The target is a hemerythrin-like domain-containing protein from Burkholderiaceae.

Target sequence: MQDLSTELAPELKLDDPFVDAVHTEFVQLLDAAARADDAHFLQAYDVWMDHCRQHFEREERWMASTKFGPQYCHAADHNEVLKVAADVREKLARDAQFELGRRLLVEVAEWFDQHVRTMDSMMVSHLKMLNFAMVDVPTEA

Starting binder sequence: DDFVEAFFIKLRLRPLKNLLKGMAKNSDFNEIWVEQYAQYIAKKAKDDPELKKELKELLEELSEKFPDNEKVQKIVDKILKML

Here is the predicted structure of the unmutated complex.
Amino acid sequence: MQDLSTELAPELKLDDPFVDAVHTEFVQLLDAAARADDAHFLQAYDVWMDHCRQHFEREERWMASTKFGPQYCHAADHNEVLKVAADVREKLARDAQFELGRRLLVEVAEWFDQHVRTMDSMMVSHLKMLNFAMVDVPTEA
Amino acid sequence: DDFVEAFFIKLRLRPLKNLLKGMAKNSDFNEIWVEQYAQYIAKKAKDDPELKKELKELLEELSEKFPDNEKVQKIVDKILKML
């Protein structure tokens, strides 16, 4: 497989291989949606949103199981992004507002930089202090 | 039609609002988390007039909401001095 992905910026790395890999995938999916033409934009947008929901739920489980003090503040940041992303998705699907969708992706990239440097940094520091293994625990049938 | 941009300016400030409320309600809330976020957002606001305006409005709101909370007043004053 050719390497077509954008690397996670070094300043956003939190020195945990699982978290850094998931954040790299976030950046790759965001870039893929931004580069999609209008005919494929909504599909790429949905792939990015689904990744967000899965990762945000995972982080929230980690914070709850370790009783992280600011967990509700962190989760609120997740929920606000998902809320506006859902509002924009409705306009994409019903009104073909691709320019609005593309503007959202630009804003999400800046949000992600801030979210990782602040909220995720605090969470990862807490989890490392507890020797908590930041891993995916997939639900398989 | 920039409702997305306006939303994200406020969203960039929402964590500070939520962290300060958490600190005001729980004396054991770690102030370091609030101070780290405050330093980050104040630095970003220095060169962003729109963000600076919104941050100042938020700080006034929080100062009025928690007038007797010494920790909140200290952090609000600290942020304002950084701007």

All structures and outcomes here are computed predictions rather than measurements, and real binding may differ.

## Mutant 1: Tyr40Gly

Tyr40, in the binder's second helix, hydrogen-bonds to target Asp113 and rests against Gln114, Arg117 and Thr118. With glycine in its place, predicted binding is reduced, and the starting design remains the baseline. Gly40 only grazes Gln114. Losing both the ring and its hydroxyl probably leaves this patch uncovered, and glycine also tends to destabilise helices.

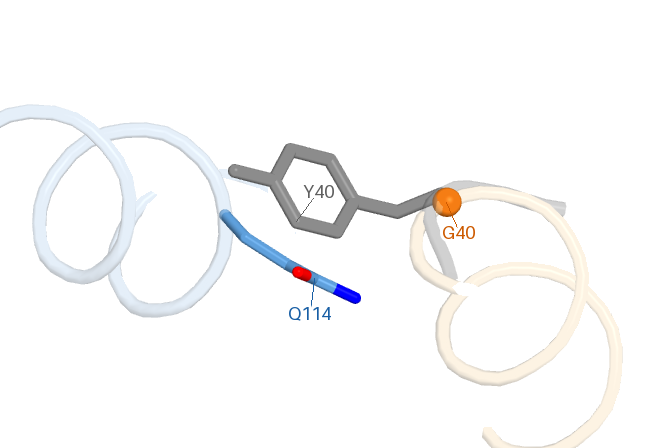
Tyr40Gly beside target Gln114, with the old binder overlaid on the new pose; in the close-ups, old side chains are gray, new ones orange and target residues blue. These views use one predicted model apiece and draw its polar contacts as dashes; only those that persist from model to model count as bonds in the text.

## Mutant 2: Glu5Arg

This substitution reverses a charge in the first helix, where Glu5 makes only glancing contact with target Arg103 and Glu107. The mutant is predicted to bind more tightly and becomes the baseline. Arg5 forms a salt bridge with Glu107, and binder Lys44 gains one with target Asp113. Replacing an acid near Glu107 with a complementary charge is the likely benefit.

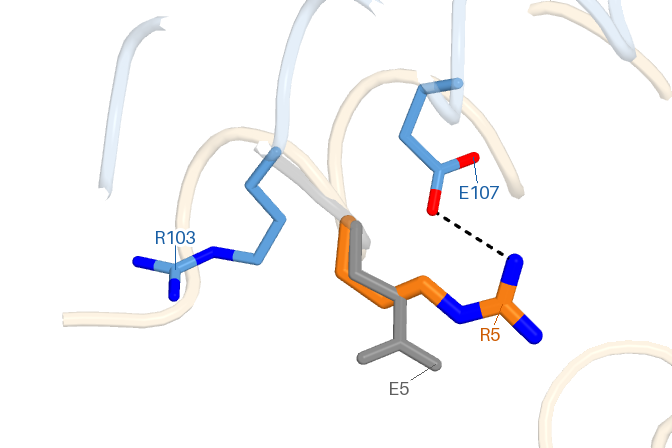
Glu5Arg with target Arg103 and Glu107.

## Mutant 3: Phe29Tyr

Phe29, in the loop before the second helix, has no stable target contact in the current baseline. Changing it to tyrosine gives a mutant that scores far below the baseline and is discarded. Tyr29 lies against target Pro70, a contact that does not explain so large a loss.

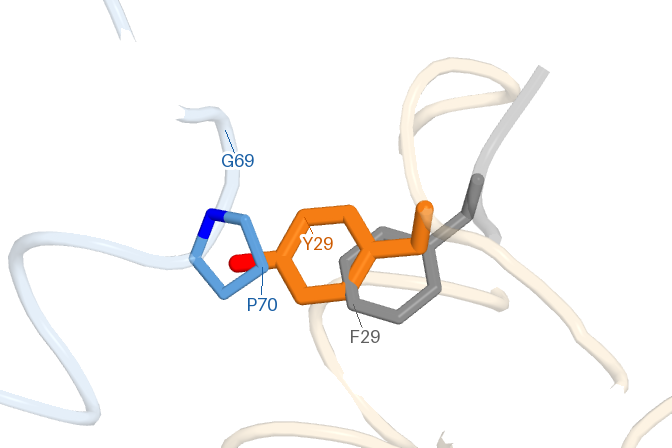
Phe29Tyr near target Gly69 and Pro70, with the old binder overlaid on the new pose.

## Mutant 4: Phe3Ile, Arg14Pro and Tyr37His

In the first helix, Phe3 contacts target Lys91 and Leu100, and Arg14 forms a salt bridge with Glu80. In the second, Tyr37 hydrogen-bonds to target Gln114 and touches Thr118. The triple mutant is expected to be a much weaker binder and is dropped. The pose shifts: Ile3 just reaches Lys91, Pro14 loses the salt bridge, and His37 holds Gln114 but not Thr118. A helix-distorting proline is a plausible cause, although no substitution is isolated.

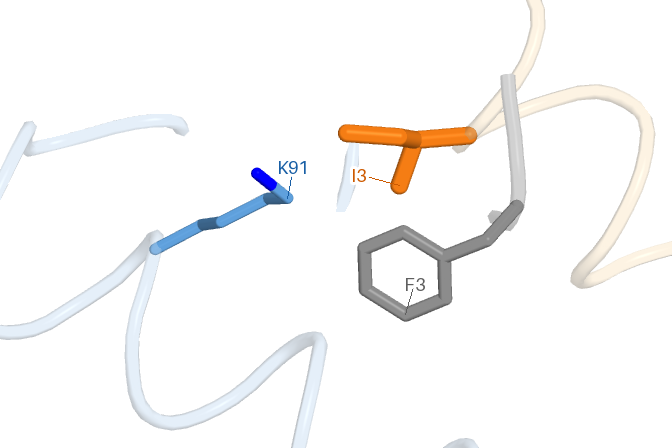
Phe3Ile beside target Lys91, with the old binder overlaid on the new pose.

## Mutant 5: Asp28Glu, Phe29Tyr and Tyr37Thr

Loop residues Asp28 and Phe29 lack lasting target contacts, whereas Tyr37 engages target Gln114 and Thr118. Predicted binding is improved, and all three substitutions enter the baseline. Glu28 and Tyr29 stay clear of the target, while Thr37 retains Thr118 and gives up the Gln114 hydrogen bond. Binder Asn18 and Trp33 gain contacts with target Cys73 and Ser121, respectively. A smaller residue 37 may let the surfaces settle together, but the credit belongs to the combination. Phe29Tyr, costly alone, evidently depends on its context.

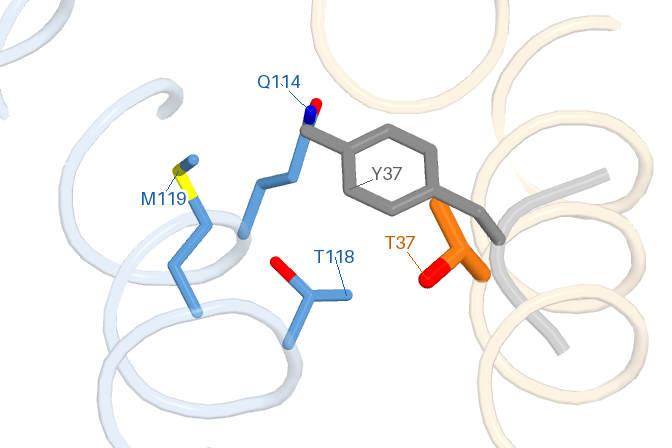
Tyr37Thr with target Gln114, Thr118 and Met119.

## Mutant 6: Asn30Lys

Asn30 lies in the same loop and makes no persistent contact with the target. The lysine mutant scores above the baseline and replaces it. Lys30 is not in contact either, but binder Phe8 and Leu11 now reach target Val81, and Asp2 recovers a salt bridge with target Arg103. The effect appears indirect, perhaps through loop shape or a longer-range attraction to the acidic target.

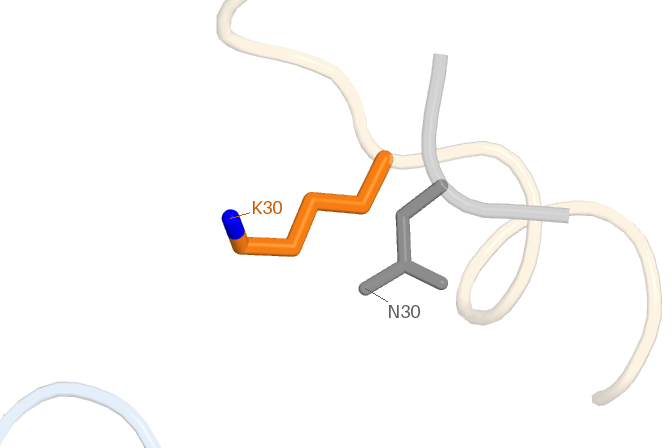
Asn30Lys, with no target residue near enough to be drawn.

## Mutant 7: Glu54Ala

Glu54 sits in the third helix, out of contact with the target. Alanine leaves predicted binding essentially unchanged, so the baseline stands. Ala54 is also outside the interface, which probably explains the tolerance. Binder Asp2 and Arg12 lose their salt bridges in this model without evident cost.

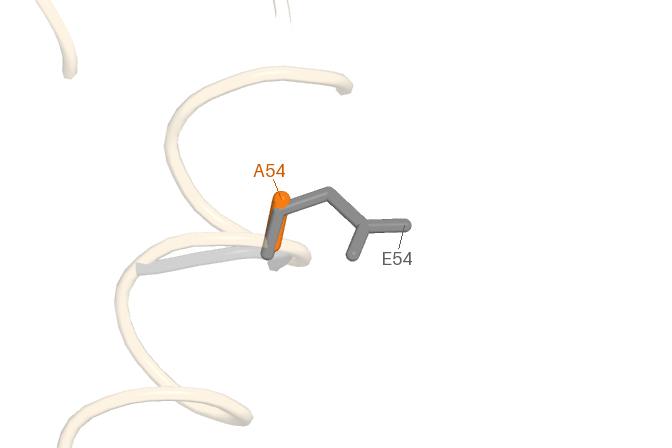
Glu54Ala, with no target residue within drawing range.

## Mutant 8: Phe3Tyr, Pro15Thr and Leu58Met

Phe3 lies against target Lys91 and Leu100, Pro15 meets target Met119, and Leu58 is a non-contacting residue of the third helix. This mutant is predicted to bind far more weakly and is not kept. Tyr3 preserves its contacts and Met58 makes none, but Thr15 trades Met119 for a hydrogen bond to Asp77. Binder Leu11 also leaves target Val81 and Trp111. Removing the proline may reseat the first helix, though the combination leaves the cause uncertain.

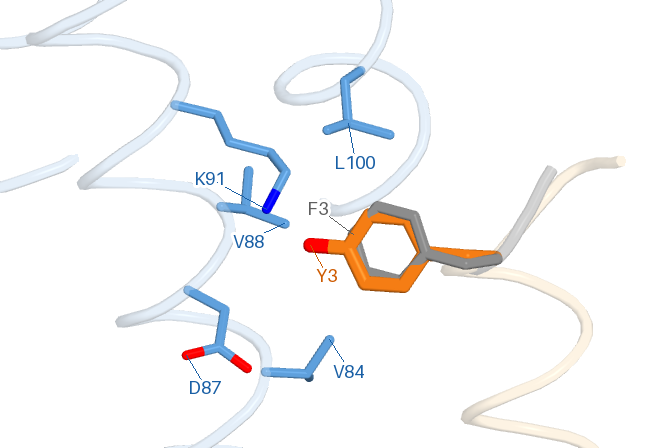
Phe3Tyr among target Val84, Asp87, Val88, Lys91 and Leu100.

## Mutant 9: Phe3Arg, Phe7Leu and Arg12Glu

All three sites lie in the first helix. On the target, Phe3 touches Lys91 and Leu100, Phe7 covers Glu80 and Val84, and Arg12 pairs with Glu110 while also contacting Gln114. Predicted binding is reduced, and the baseline is retained. Leu7 keeps only Val84. Arg3 now sits near the positive Lys91, and Glu12 near the negative Glu107 and Glu110, so repulsion at either site could account for the loss.

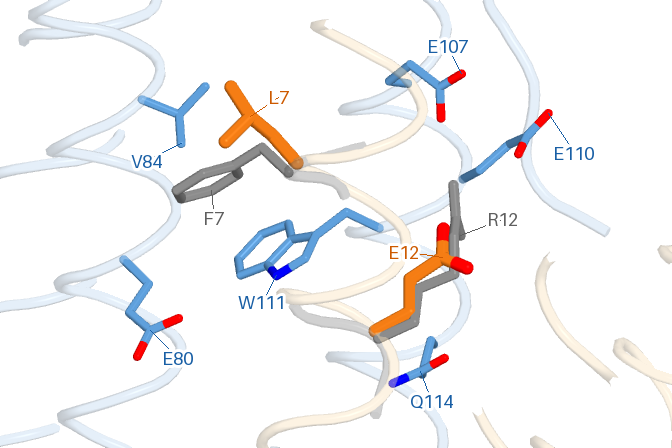
Arg12Glu and Phe7Leu with target Glu80, Val84, Glu107, Glu110, Trp111 and Gln114.

## Mutant 10: Phe3Tyr

Here the ring that contacts target Lys91 and Leu100 receives a hydroxyl, with no other substitution. The mutant scores level with the baseline and is not adopted. Tyr3 keeps both contacts, suggesting that either aromatic residue suits the site. The loss in mutant 8 therefore more likely involves Pro15Thr, Leu58Met or an interaction among the substitutions.

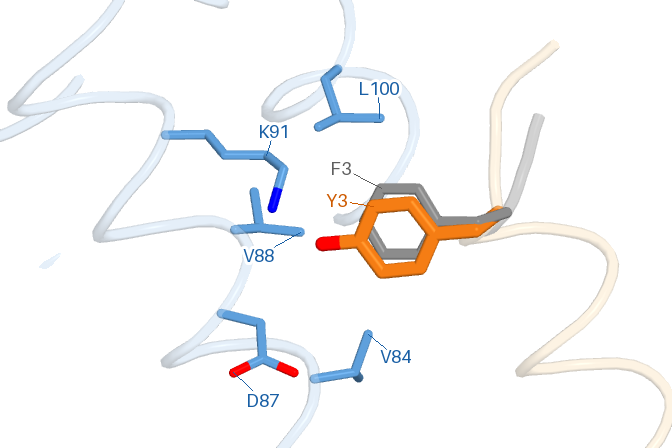
Phe3Tyr with target Val84, Asp87, Val88, Lys91 and Leu100.

## Mutant 11: Ile41His

Ile41, in the second helix, leans on target Gln114. With histidine there, predicted binding is about the same, and isoleucine stays. His41 only brushes Gln114, so this contact seems peripheral. Binder Phe3 also loses target Lys91 and Leu100, perhaps offset by gains such as that of binder Arg12 against target Trp111.

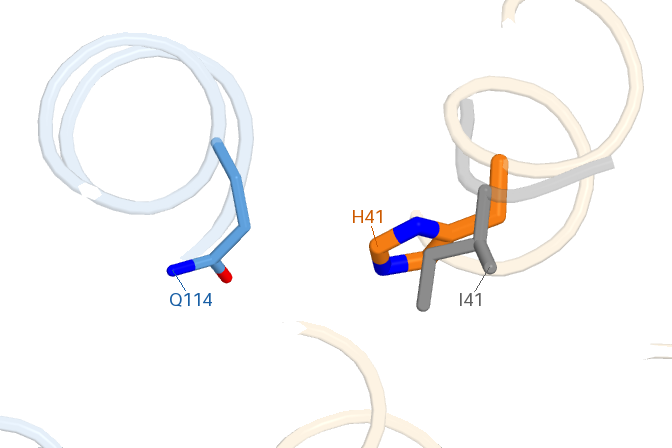
Ile41His beside target Gln114.

## Mutant 12: Arg14Met, Trp33Tyr and Thr37Ser

Arg14 forms a salt bridge with target Glu80, Trp33 spans Phe68, Pro70 and Met122, and Thr37 rests on Thr118. The resulting design is expected to be a weaker binder and is set aside. In a shifted pose, Met14 touches Glu80 and Val81 without a charge pair, Tyr33 moves from Phe68 and Pro70 toward Thr118, and Ser37 makes only faint contact. Smaller side chains may anchor the second helix less well, but their effect cannot be separated from that of the lost salt bridge.

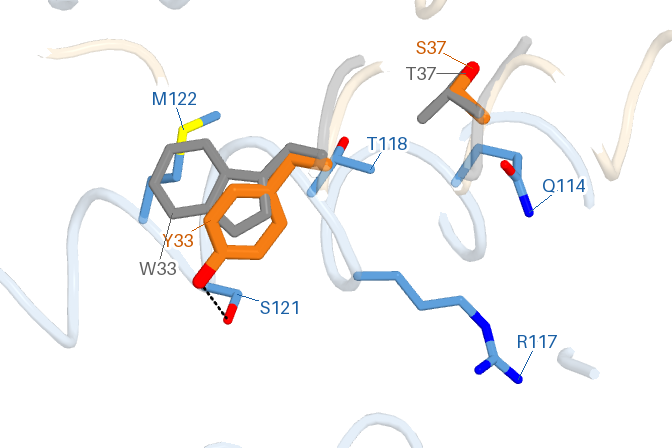
Trp33Tyr and Thr37Ser with target Gln114, Arg117, Thr118, Ser121 and Met122, with the old binder overlaid on the new pose.

## Mutant 13: Arg12Pro, Leu19Tyr and Lys44Asp

Arg12 engages target Glu110 and Gln114, Leu19 nestles against Cys73, Met119 and Met122, and Lys44 barely reaches Asp113. The mutant scores below the baseline, which is kept. Pro12 loses the salt bridge and the backbone hydrogen bond to Gln114, Tyr19 retains the methionines but not Cys73, and Asp44 has no stable contact. Proline at the helical position 12 is a likely contributor, although the other substitutions may share the blame.

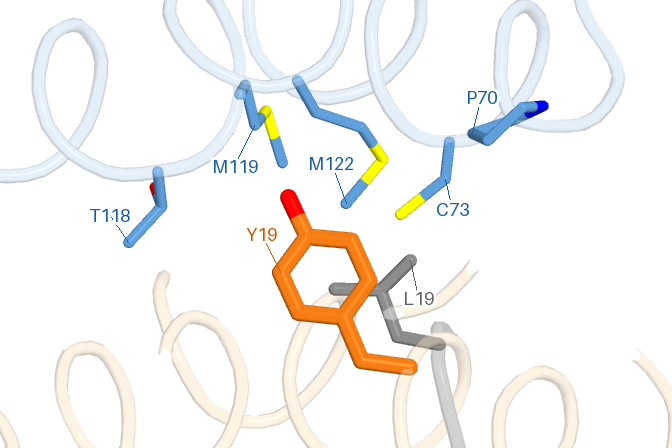
Leu19Tyr with target Pro70, Cys73, Thr118, Met119 and Met122.

## Mutant 14: Tyr29Glu

In the present baseline, loop residue Tyr29 lies over target Gly69 and Pro70. The glutamate mutant is predicted to bind more weakly and is rejected. Glu29 makes no lasting contact, and binder Leu19 loses target Cys73. A flexible, charged side chain probably covers this uncharged loop less well than a ring, though mutant 3 shows that touching Pro70 is not enough in itself.

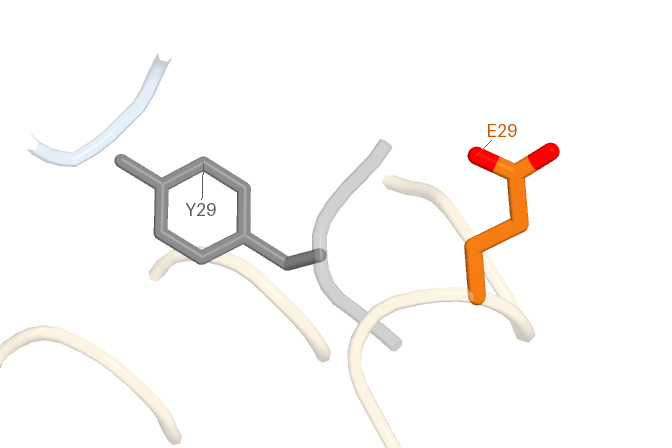
Tyr29Glu, with the old binder overlaid on the new pose and no target residue near enough to be drawn.

## Mutant 15: Phe8Leu

Phe8, in the first helix, is surrounded by target Val81, Val84, Leu104, Glu107, Val108 and Trp111. Leucine reduces predicted binding, so phenylalanine remains. Leu8 contacts only Glu107, and binder Phe3 and Phe7 lose contacts too. Although hydrophobic, leucine seems too small to fill this largely nonpolar pocket.

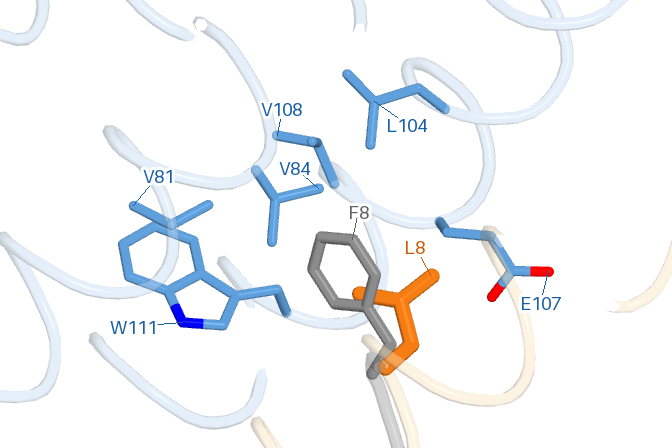
Phe8Leu among target Val81, Val84, Leu104, Glu107, Val108 and Trp111.

## Mutant 16: Tyr40Arg

Tyr40 now hydrogen-bonds to target Asp113 and the backbone of Gln114, while its ring also meets Arg117 and Thr118. With arginine here, the design is expected to be a weaker binder and is not carried forward. Arg40 loses both hydrogen bonds and brings its positive charge up against Arg117. Together with the glycine mutant, this suggests that the site needs tyrosine's flat shape and hydroxyl, beyond mere bulk.

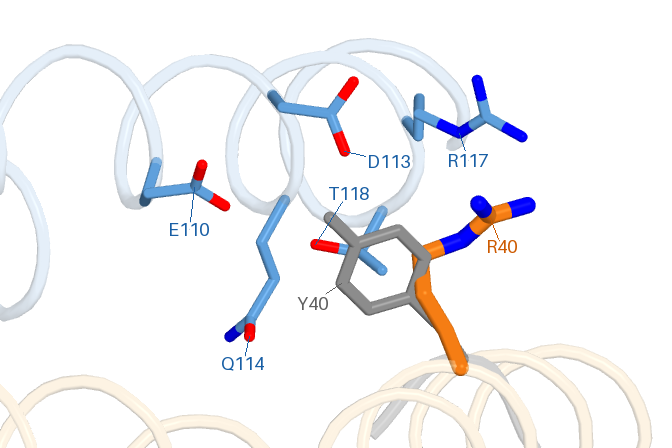
Tyr40Arg with target Glu110, Asp113, Gln114, Arg117 and Thr118.

## Mutant 17: Phe7Leu

Phe7, which covers target Glu80 and Val84, is here replaced by leucine alone. Predicted binding is effectively unchanged, as is the baseline. Leu7 releases Glu80 but holds Val84, so a nonpolar contact appears sufficient, in contrast to position 8. This points to Phe3Arg or Arg12Glu as the likelier source of the loss in mutant 9.

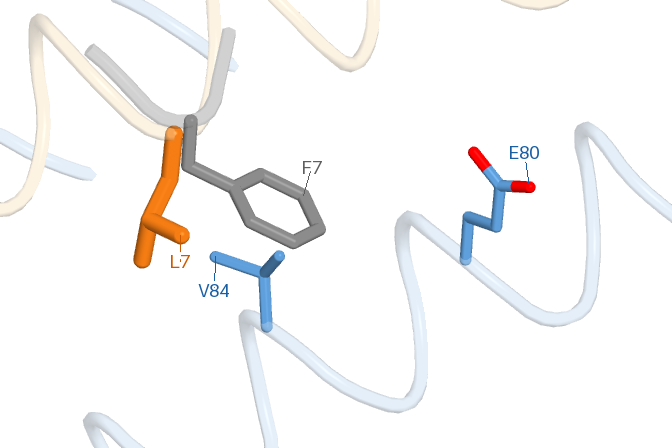
Phe7Leu with target Glu80 and Val84.

## Mutant 18: Arg12Gly

Arg12 forms a salt bridge with target Glu110 and meets Gln114 through both packing and a backbone hydrogen bond. The glycine mutant scores below the baseline and is discarded. Only the backbone bond survives at Gly12, and binder Phe8 and Leu11 slip off target Val81. The arginine side chain thus seems to matter, consistent with the glutamate and proline mutants, though glycine may also loosen the helix.

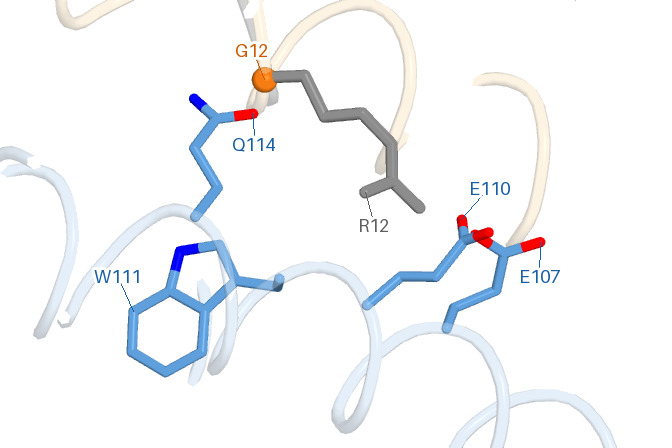
Arg12Gly with target Glu107, Glu110, Trp111 and Gln114.

## Mutant 19: Asp1Asn

Asp1, at the binder's N-terminus, forms a salt bridge with target Arg103. Neutralising it with asparagine leaves predicted binding much as it was, and the baseline is retained. Asn1 scarcely contacts Arg103. A terminal salt bridge may contribute little, especially when the neighbouring Asp2 pairs with the same arginine.

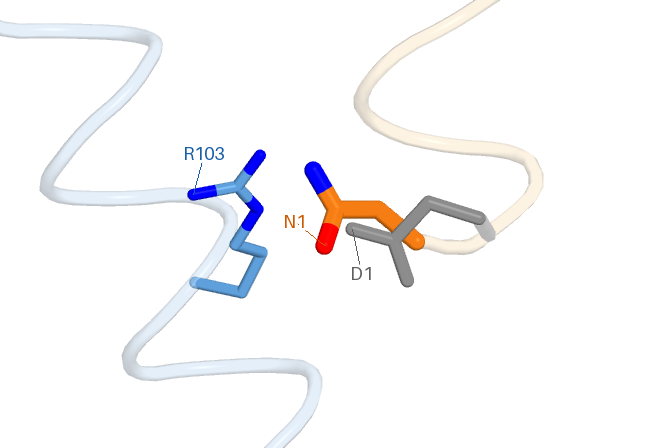
Asp1Asn beside target Arg103.

## What the predictions favor

The best design is mutant 6, which carries Glu5Arg, Asp28Glu, Phe29Tyr, Asn30Lys and Tyr37Thr. It scores far above the starting design, and its interface is predicted with confidence.

Final binder sequence: DDFVRAFFIKLRLRPLKNLLKGMAKNSEYKEIWVEQTAQYIAKKAKDDPELKKELKELLEELSEKFPDNEKVQKIVDKILKML

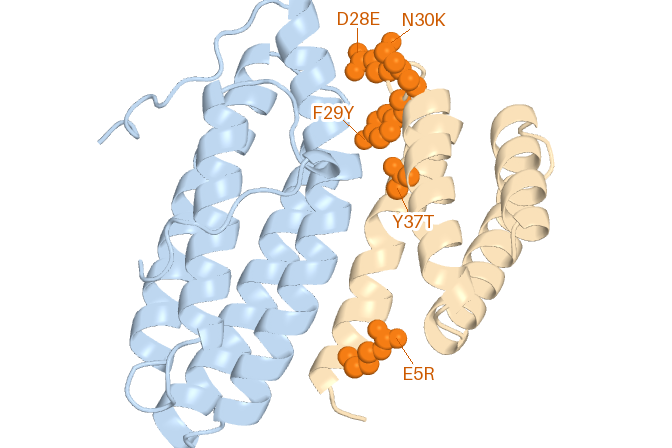
The final complex, with the target in pale blue, the binder in pale orange and side chains that differ from the start as orange spheres.

The predictions favor two binder helices anchored by aromatic residues. Position 8 calls for a large ring in the pocket formed by target Val81, Val84, Leu104, Val108 and Trp111, and position 40 for a tyrosine against Asp113, Gln114, Arg117 and Thr118. Position 3 accepts phenylalanine or tyrosine, and position 7 phenylalanine or leucine. Tyr29 outperforms glutamate over target Gly69 and Pro70, although its value depends on context. Arg14, Pro15, Leu19 and Trp33 are worth retaining, and a small Thr37 is accommodated, but these positions are tested only in combinations.

Positive charge is favored at positions 5 and 12, near target Glu107 and Glu110, even though the Arg5 salt bridge is not a stable feature of the final model. Lysine helps at position 30, apparently indirectly, while positions 1, 41 and 54 tolerate the substitutions tried. The predictions argue against shrinking the aromatic anchors, introducing glycine or proline at helical contact sites, and placing like charges beside target Lys91, Arg117, Glu107 or Glu110.